Biochemist: A loop tyrosine stands out at this site on bacterial translation initiation factor IF-1. Our binder is an antibody Fv, numbered sequentially along each chain.

The target is: MAKEDCIEMQGTILETLPNTMFRVELENGHVVTAHISGKMRKNYIRILTGDKVTVEMTPYDLSKGRIIFRSR

The starting design is: VH: QVQLVQSGAEVKKPGASVKVSCKGSGYDFKLYFVHWVRQAPGQRLEWIGEILPLFRKTKYNQKFKGRVTLTVDISASTAYMELSSLRSEDTAVYYCARLKKLEDVIAIDIWGQGTLVTVSS VL: DVVMTQSPLSLPVTPGEPASISCRSSQSLVRSDGNRLLNWYLQKPGQSPQLLIYGASNRFSGVPDRFSGSGSGTDFTLKISRVEAEDVGVYYCMQTLQTPFTFGQGTKVEIK

Structure prediction before any mutation:
Amino acid sequence: MAKEDCIEMQGTILETLPNTMFRVELENGHVVTAHISGKMRKNYIRILTGDKVTVEMTPYDLSKGRIIFRSR
Amino acid sequence: QVQLVQSGAEVKKPGASVKVSCKGSGYDFKLYFVHWVRQAPGQRLEWIGEILPLFRKTKYNQKFKGRVTLTVDISASTAYMELSSLRSEDTAVYYCARLKKLEDVIAIDIWGQGTLVTVSS
Amino acid sequence: DVVMTQSPLSLPVTPGEPASISCRSSQSLVRSDGNRLLNWYLQKPGQSPQLLIYGASNRFSGVPDRFSGSGSGTDFTLKISRVEAEDVGVYYCMQTLQTPFTFGQGTKVEIK
Repeated sequence: MAKEDCIEMQGTILETLPNTMFRVELENGHVVTAHISGKMRKNYIRILTGDKVTVEMTPYDLSKGRIIFRSR
Repeated sequence: QVQLVQSGAEVKKPGASVKVSCKGSGYDFKLYFVHWVRQAPGQRLEWIGEILPLFRKTKYNQKFKGRVTLTVDISASTAYMELSSLRSEDTAVYYCARLKKLEDVIAIDIWGQGTLVTVSS
Repeated sequence: DVVMTQSPLSLPVTPGEPASISCRSSQSLVRSDGNRLLNWYLQKPGQSPQLLIYGASNRFSGVPDRFSGSGSGTDFTLKISRVEAEDVGVYYCMQTLQTPFTFGQGTKVEIK
């Protein structure tokens, strides 16, 4: 895997899924399944449908992402 | 089944440009890097660059910077490589290829059939 | 750029005999998680390259078990335990540590 190449994009939570996962629609219309980051979990950030979030993805697997920030 | 099908052979004069197409089928085209690699006669394989269609994110081998442009048409599941200011040493077979994550590493798992570009006076 | 050096460049083999191909890199190809960023390809006559081994030692789907990869750091080896006629072609190692991704010179395996 090439080093340190991550993509961040804003999206909107479409639905909550089991095991603290979420379906997120990104600004470009792409839909990913994402987990909440460990940092956000440590800070007890709750995420609900309709929330605006920032998703981090590896360019090598765009079906999955990590939610690293919630902006409301 | 997954495949990449490239446009046909080209004969060009020095100073011209060439645009090679690469159509992907059997998978979600926009989600995987398309890489371009060439092989001149008697030479090793040489990486030209990559494009991630969903984000149109590109990276180029510095050797070709300024002469190569990678683009995509997502609705047609097609990638394009345009190489300008052609010289005789650009004569090669040009391949498109899909990069995929396999377990925890990346590899090219599917190659196009290749496109011969001949540059001659 | 990471320089990849293969040896031998030409490898005539007798059918049924083993073959061994070396690939050396100018820098370690071991990532911090222990993964080895080295792949092997075969280009049969008149064909596009095809993936044989990824991550130094993992056989790609459909690749016969007579092919095996090993090595770490800067030194990697591809072995064919019993060469068959269909194994002729040019073998390339490729590093994926950093762009530009680079290939070895190729090792031409042919039946003598």

What surrounds that tyrosine?

Structural biologist: Target Tyr60 lies against VH Phe33, Leu99, Lys101 and Ile106. Nearby, target Leu62 meets VH Leu31, Leu52, Leu54 and Phe55. These structures and all the binding effects we discuss are computed, not measured.

Biochemist: Each step edits the best design so far, the parent sequence. What is VH L54F likely to do to binding?

Structural biologist: Likely diminish it greatly. In CDR-H2, Leu54 rests against target His30 and Leu62, whereas phenylalanine leaves no reliably modeled complex. Both are hydrophobic, so I infer that size and shape matter here.

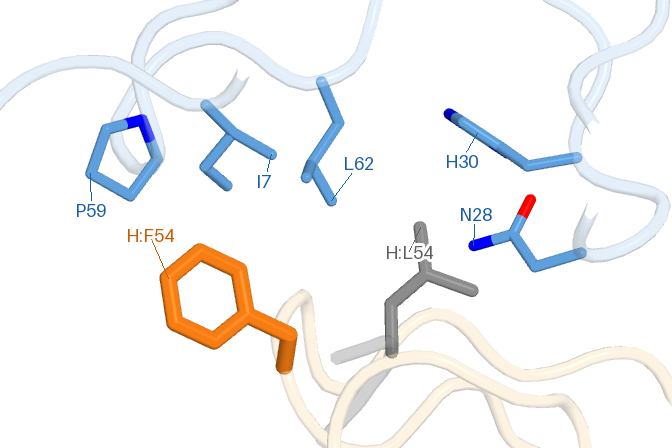
VH L54F, with the old side chain gray, the new one orange, and target residues including His30 and Leu62 blue. These views use one predicted model apiece and draw its polar contacts as dashes; the text follows the consensus of the predictions, so the two can differ.

Biochemist: Following VH L31D, how does the binder compare with the parent sequence?

Structural biologist: It is predicted to bind far worse. Leu31 in CDR-H1 covers part of target Leu62, and with aspartate the binder's placement becomes uncertain. Burying a charge against a nonpolar side chain is probably costly.

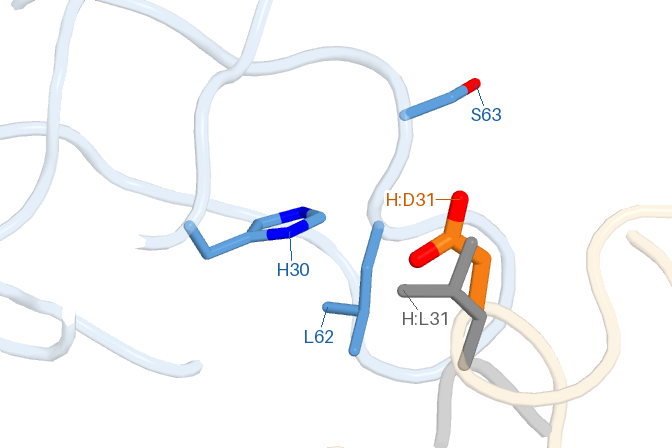
VH L31D with target His30, Leu62 and Ser63.

Biochemist: Should I worry about what VL L37A does to binding?

Structural biologist: No, predicted binding hardly moves. Neither leucine nor alanine at this CDR-L1 position keeps a consistent hold on the target, so trimming it apparently costs little at this stage. The parent sequence keeps leucine.

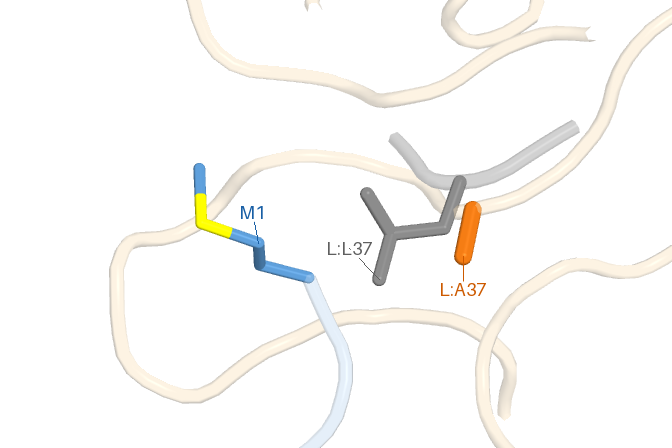
VL L37A with target Met1.

Biochemist: Is VH K57R worth pursuing?

Structural biologist: Yes, it is predicted to bind better, and it joins the parent sequence. Lys57 in CDR-H2 leans on target Ile7, while arginine forms a salt bridge with target Asp5. The charge is unchanged, so the gain may come from arginine's longer reach and its flat guanidinium group, which pairs well with a carboxylate.

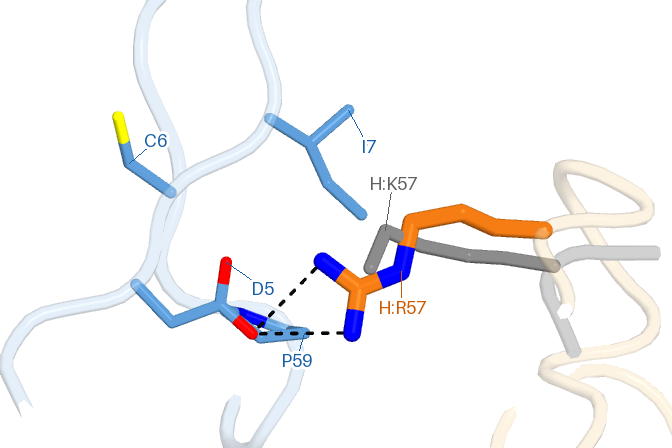
VH K57R with target Asp5, Ile7 and Pro59.

Biochemist: What should we expect from VH D104G?

Structural biologist: Weaker predicted binding, so aspartate stays. Asp104 in CDR-H3 only grazes target Met1, and glycine makes no lasting contact, although VH Lys101 settles against target Tyr60. Those contacts don't explain the loss. Glycine might make the loop too flexible.

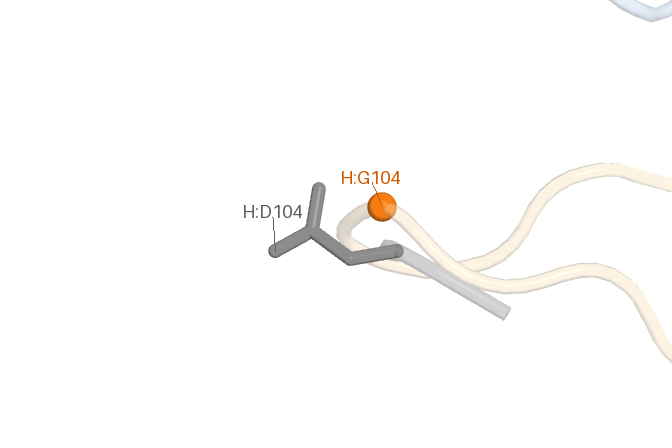
VH D104G, with no target residue near enough to show.

Biochemist: How does VH K101Y compare with the parent sequence?

Structural biologist: It binds worse in the prediction. In the current parent sequence, this CDR-H3 lysine just brushes target Tyr60, and tyrosine packs against it more fully. Closer contact doesn't account for a decline, but losing the lysine's charge or flexibility might.

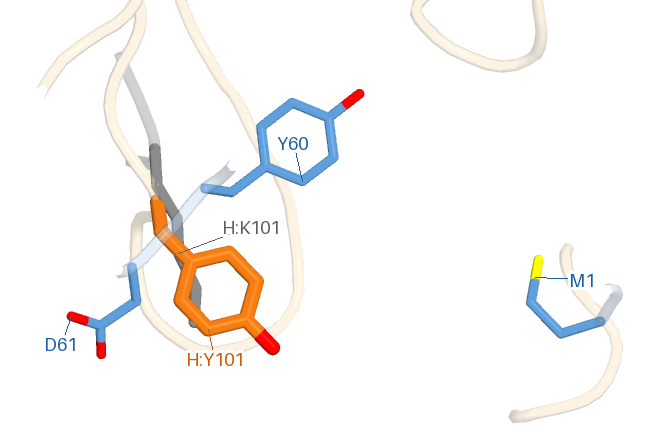
VH K101Y with target Met1, Tyr60 and Asp61.

Biochemist: Should I worry about VH F33D?

Structural biologist: Yes, binding is predicted to worsen sharply. The Phe33 ring in CDR-H1 spans target Pro59 and Tyr60, and the aspartate variant has no dependable docked arrangement. Proline and tyrosine both pack well against aromatic rings, a surface that a small carboxylate presumably cannot replace.

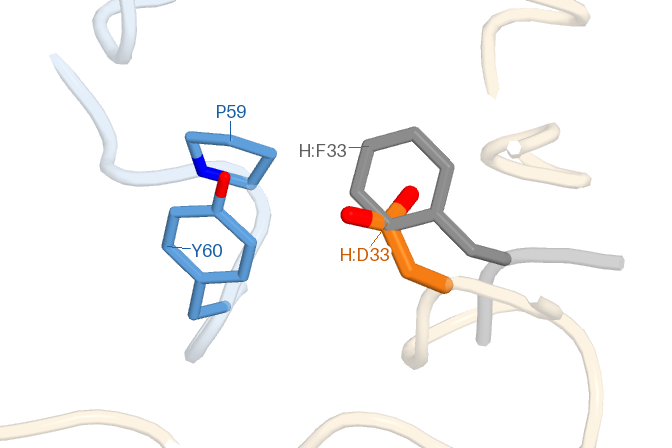
VH F33D with target Pro59 and Tyr60.

Biochemist: Is VH R57F worth taking forward?

Structural biologist: No, modeled binding is weaker. Phenylalanine lies against target Asp5, Ile7 and Pro59 but gives up the salt bridge. Elsewhere, VH Glu50 gains a hydrogen bond to target Tyr60, VH Phe55 reaches target Leu26, and VH Lys59 meets target Asp5, while VH Leu54 loses target Leu62. The added contacts seem not to repay those losses, so arginine remains.

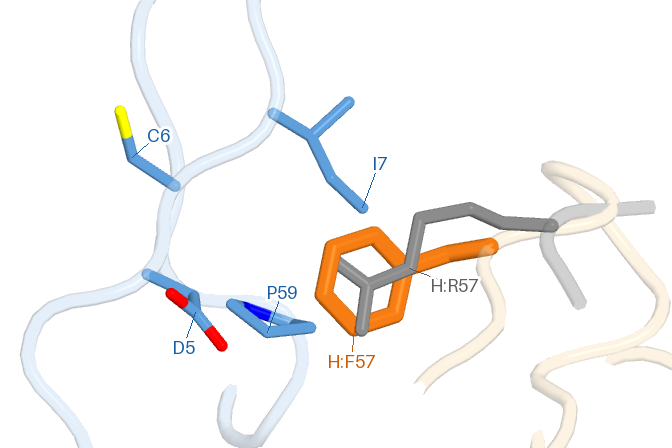
VH R57F with target Asp5, Ile7 and Pro59.

Biochemist: What is VL R31F likely to do?

Structural biologist: It is predicted to enhance binding, and it is carried forward. Arg31 in CDR-L1 scarcely reaches target Met1, whereas phenylalanine rests along target Lys3 and Glu4 in the N-terminal helix. Even charged residues have nonpolar stems that a ring can cover. Removing a positive charge near that lysine may also help.

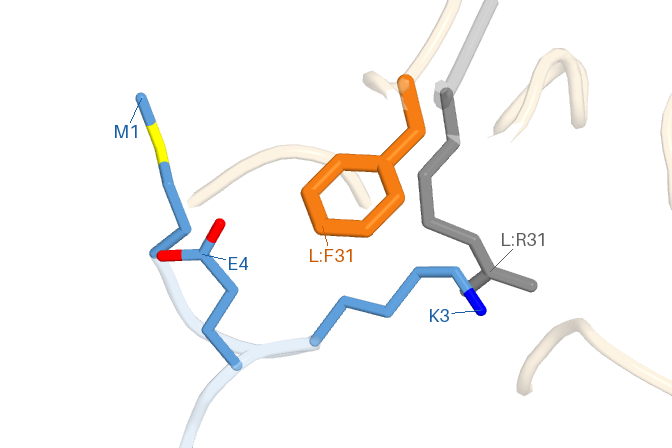
VL R31F with target Met1, Lys3 and Glu4.

Biochemist: After VH L52Y, where does the binder stand against the parent sequence?

Structural biologist: Far behind in predicted binding. Leu52 in CDR-H2 nestles against target Pro59 and Leu62, and tyrosine yields no trustworthy pose. I suspect its larger ring and hydroxyl don't fit this closely packed patch.

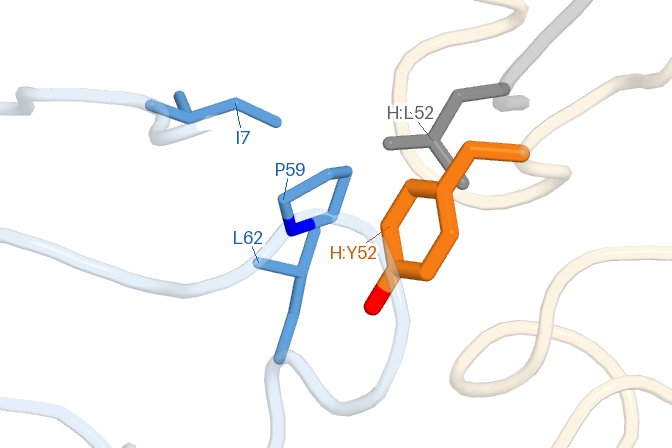
VH L52Y with target Ile7, Pro59 and Leu62.

Biochemist: VH K101Y comes up again, now alongside VL Phe31. Is there cause for concern?

Structural biologist: Yes, binding is again predicted to worsen. Lysine now packs against target Tyr60, and tyrosine keeps that contact while adding target Thr58. VL Phe31 and Leu97 also reach target Met1, and the VL Leu97 backbone hydrogen-bonds to that of target Ala2. These gains leave the decline unexplained, and lysine stays.

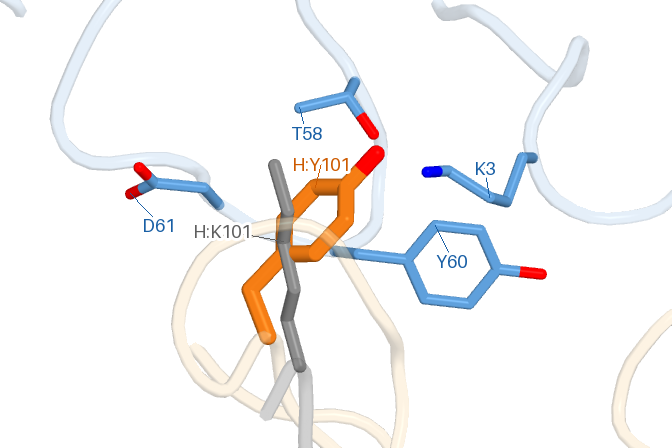
VH K101Y with target Lys3, Thr58, Tyr60 and Asp61.

Biochemist: Is VL F31L worth pursuing?

Structural biologist: Not for binding, which is predicted to be about the same, so phenylalanine stays. Leucine gives up the ring's contacts with target Lys3 and Glu4 and finds no stable replacement. That suggests the earlier gain here may owe more to removing arginine than to aromatic packing.

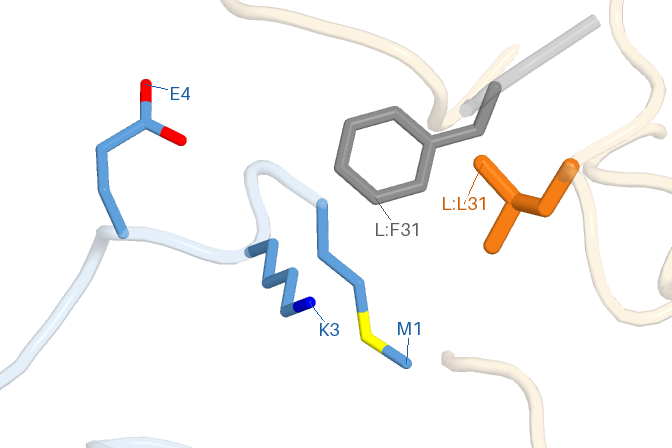
VL F31L with target Met1, Lys3 and Glu4.

Biochemist: What is the likely effect of VL N35S?

Structural biologist: Stronger predicted binding, and serine enters the parent sequence. Asn35 in CDR-L1 only skims target Lys3, while serine hydrogen-bonds to it. VL Phe31 and Leu97 also gain packing against target Met1, and VL Leu97 forms a backbone-to-backbone hydrogen bond with target Ala2. The shorter side chain may let the target's N-terminus settle closer.

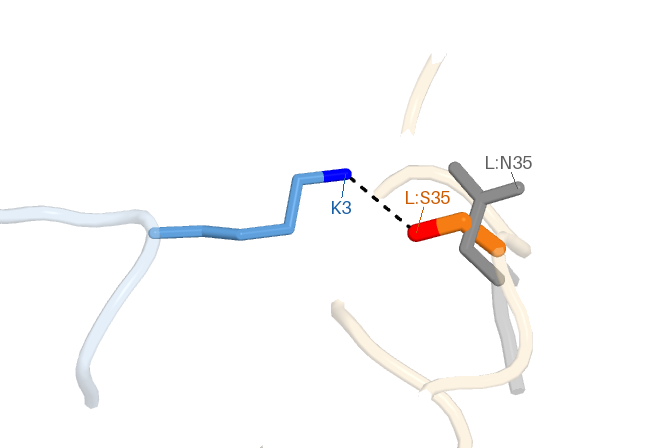
VL N35S with target Lys3.

Biochemist: How does VH L54Q compare with that parent sequence?

Structural biologist: Its computed binding is far worse. Glutamine keeps target His30 and adds a hydrogen bond involving backbone to target Asn28, while VH Lys59 gains a salt bridge with target Asp5. But leucine's contact with target Leu62 is gone, and the polar additions apparently cannot make up for it.

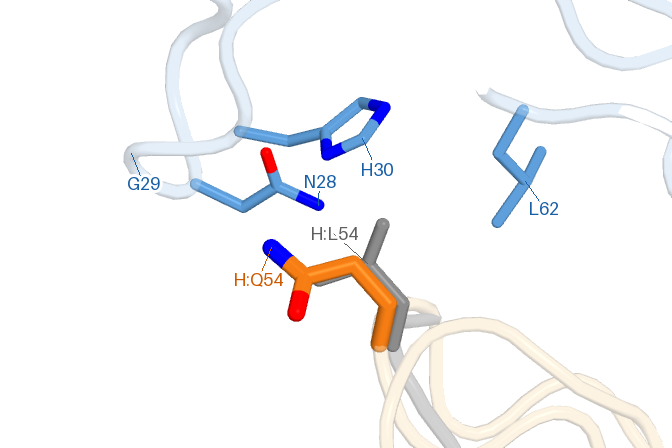
VH L54Q with target Asn28, His30 and Leu62.

Biochemist: Need I worry about VH L54H?

Structural biologist: Yes, a large loss is predicted. Histidine lies against target Asn28 and His30 but also misses Leu62. VH Leu31 picks up target His30, and VH Lys59 again pairs with target Asp5. With phenylalanine, glutamine and histidine all faring so poorly, this spot seems to need leucine's compact, branched, nonpolar shape.

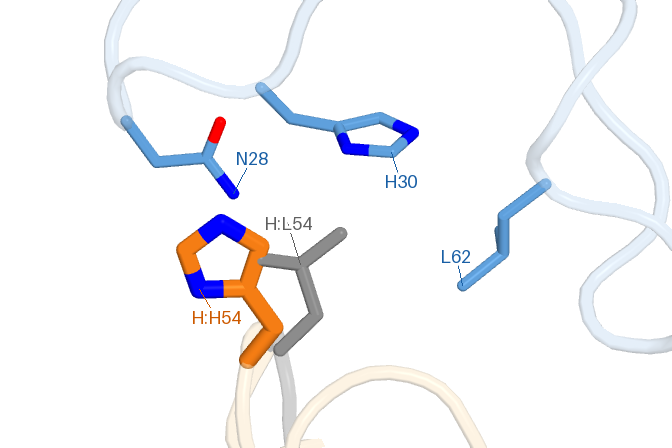
VH L54H with target Asn28, His30 and Leu62.

Biochemist: Does VH K101H merit keeping?

Structural biologist: No, it is expected to bind worse. Histidine preserves lysine's packing against target Tyr60 and adds a hydrogen bond between their backbones, so the contacts offer no clear cause. Like tyrosine, it replaces a flexible cation with a largely neutral ring, which may be the shared problem.

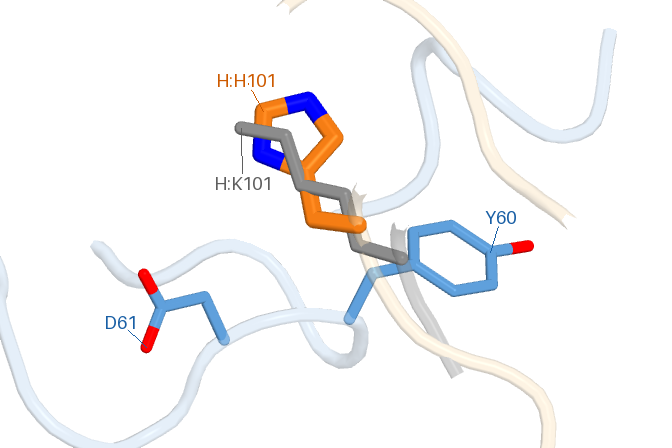
VH K101H with target Tyr60 and Asp61.

Biochemist: What is VL L37H likely to do to binding?

Structural biologist: Likely nothing much, so leucine stays. VL Leu37 now rests against target Lys3, and histidine does the same. Together with the earlier alanine result, that suggests a tolerant position.

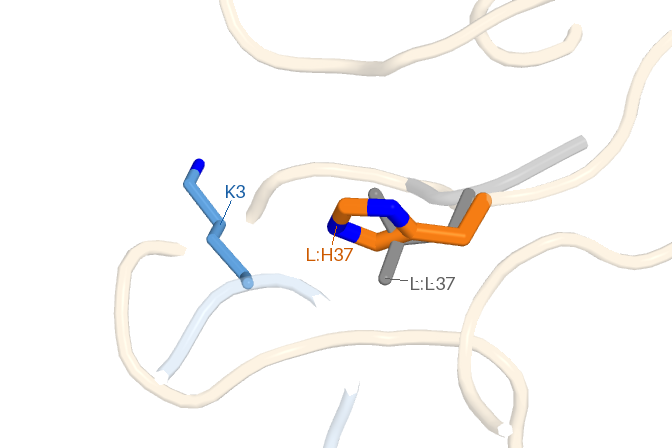
VL L37H with target Lys3.

Biochemist: Which design comes out best overall?

Structural biologist: The one carrying VH K57R, VL R31F and VL N35S. It is predicted to bind far better than the start, with moderate confidence in the modeled interface.

Its sequence is: VH: QVQLVQSGAEVKKPGASVKVSCKGSGYDFKLYFVHWVRQAPGQRLEWIGEILPLFRRTKYNQKFKGRVTLTVDISASTAYMELSSLRSEDTAVYYCARLKKLEDVIAIDIWGQGTLVTVSS VL: DVVMTQSPLSLPVTPGEPASISCRSSQSLVFSDGSRLLNWYLQKPGQSPQLLIYGASNRFSGVPDRFSGSGSGTDFTLKISRVEAEDVGVYYCMQTLQTPFTFGQGTKVEIK

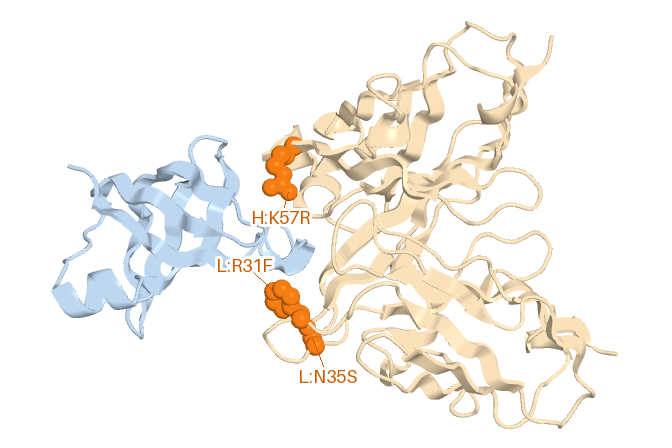
The final complex, with the target pale blue, the binder pale orange, and the side chains changed by VH K57R, VL R31F and VL N35S as orange spheres.

Biochemist: So what does this target want from a binder?

Structural biologist: The predictions favor a closely fitted hydrophobic center: leucines at VH 31, 52 and 54 around target Leu62, and phenylalanine at VH 33 across target Pro59 and Tyr60. VH Phe55, Leu99 and Ile106 add packing, though no edit tests them. Beside target Tyr60, VH 101 does better with lysine than with either ring.

Toward the target's N-terminus, they favor arginine at VH 57 for target Asp5, a nonpolar residue at VL 31, and a small hydrogen-bonding serine at VL 35 for target Lys3. That lysine also forms a salt bridge with VL Asp33 and a backbone hydrogen bond with VH Asp104, where glycine is best avoided. VL 37 allows some variety.

Above all, the predictions argue against putting charged, polar or bulkier side chains into the hydrophobic center, even when they bring new hydrogen bonds.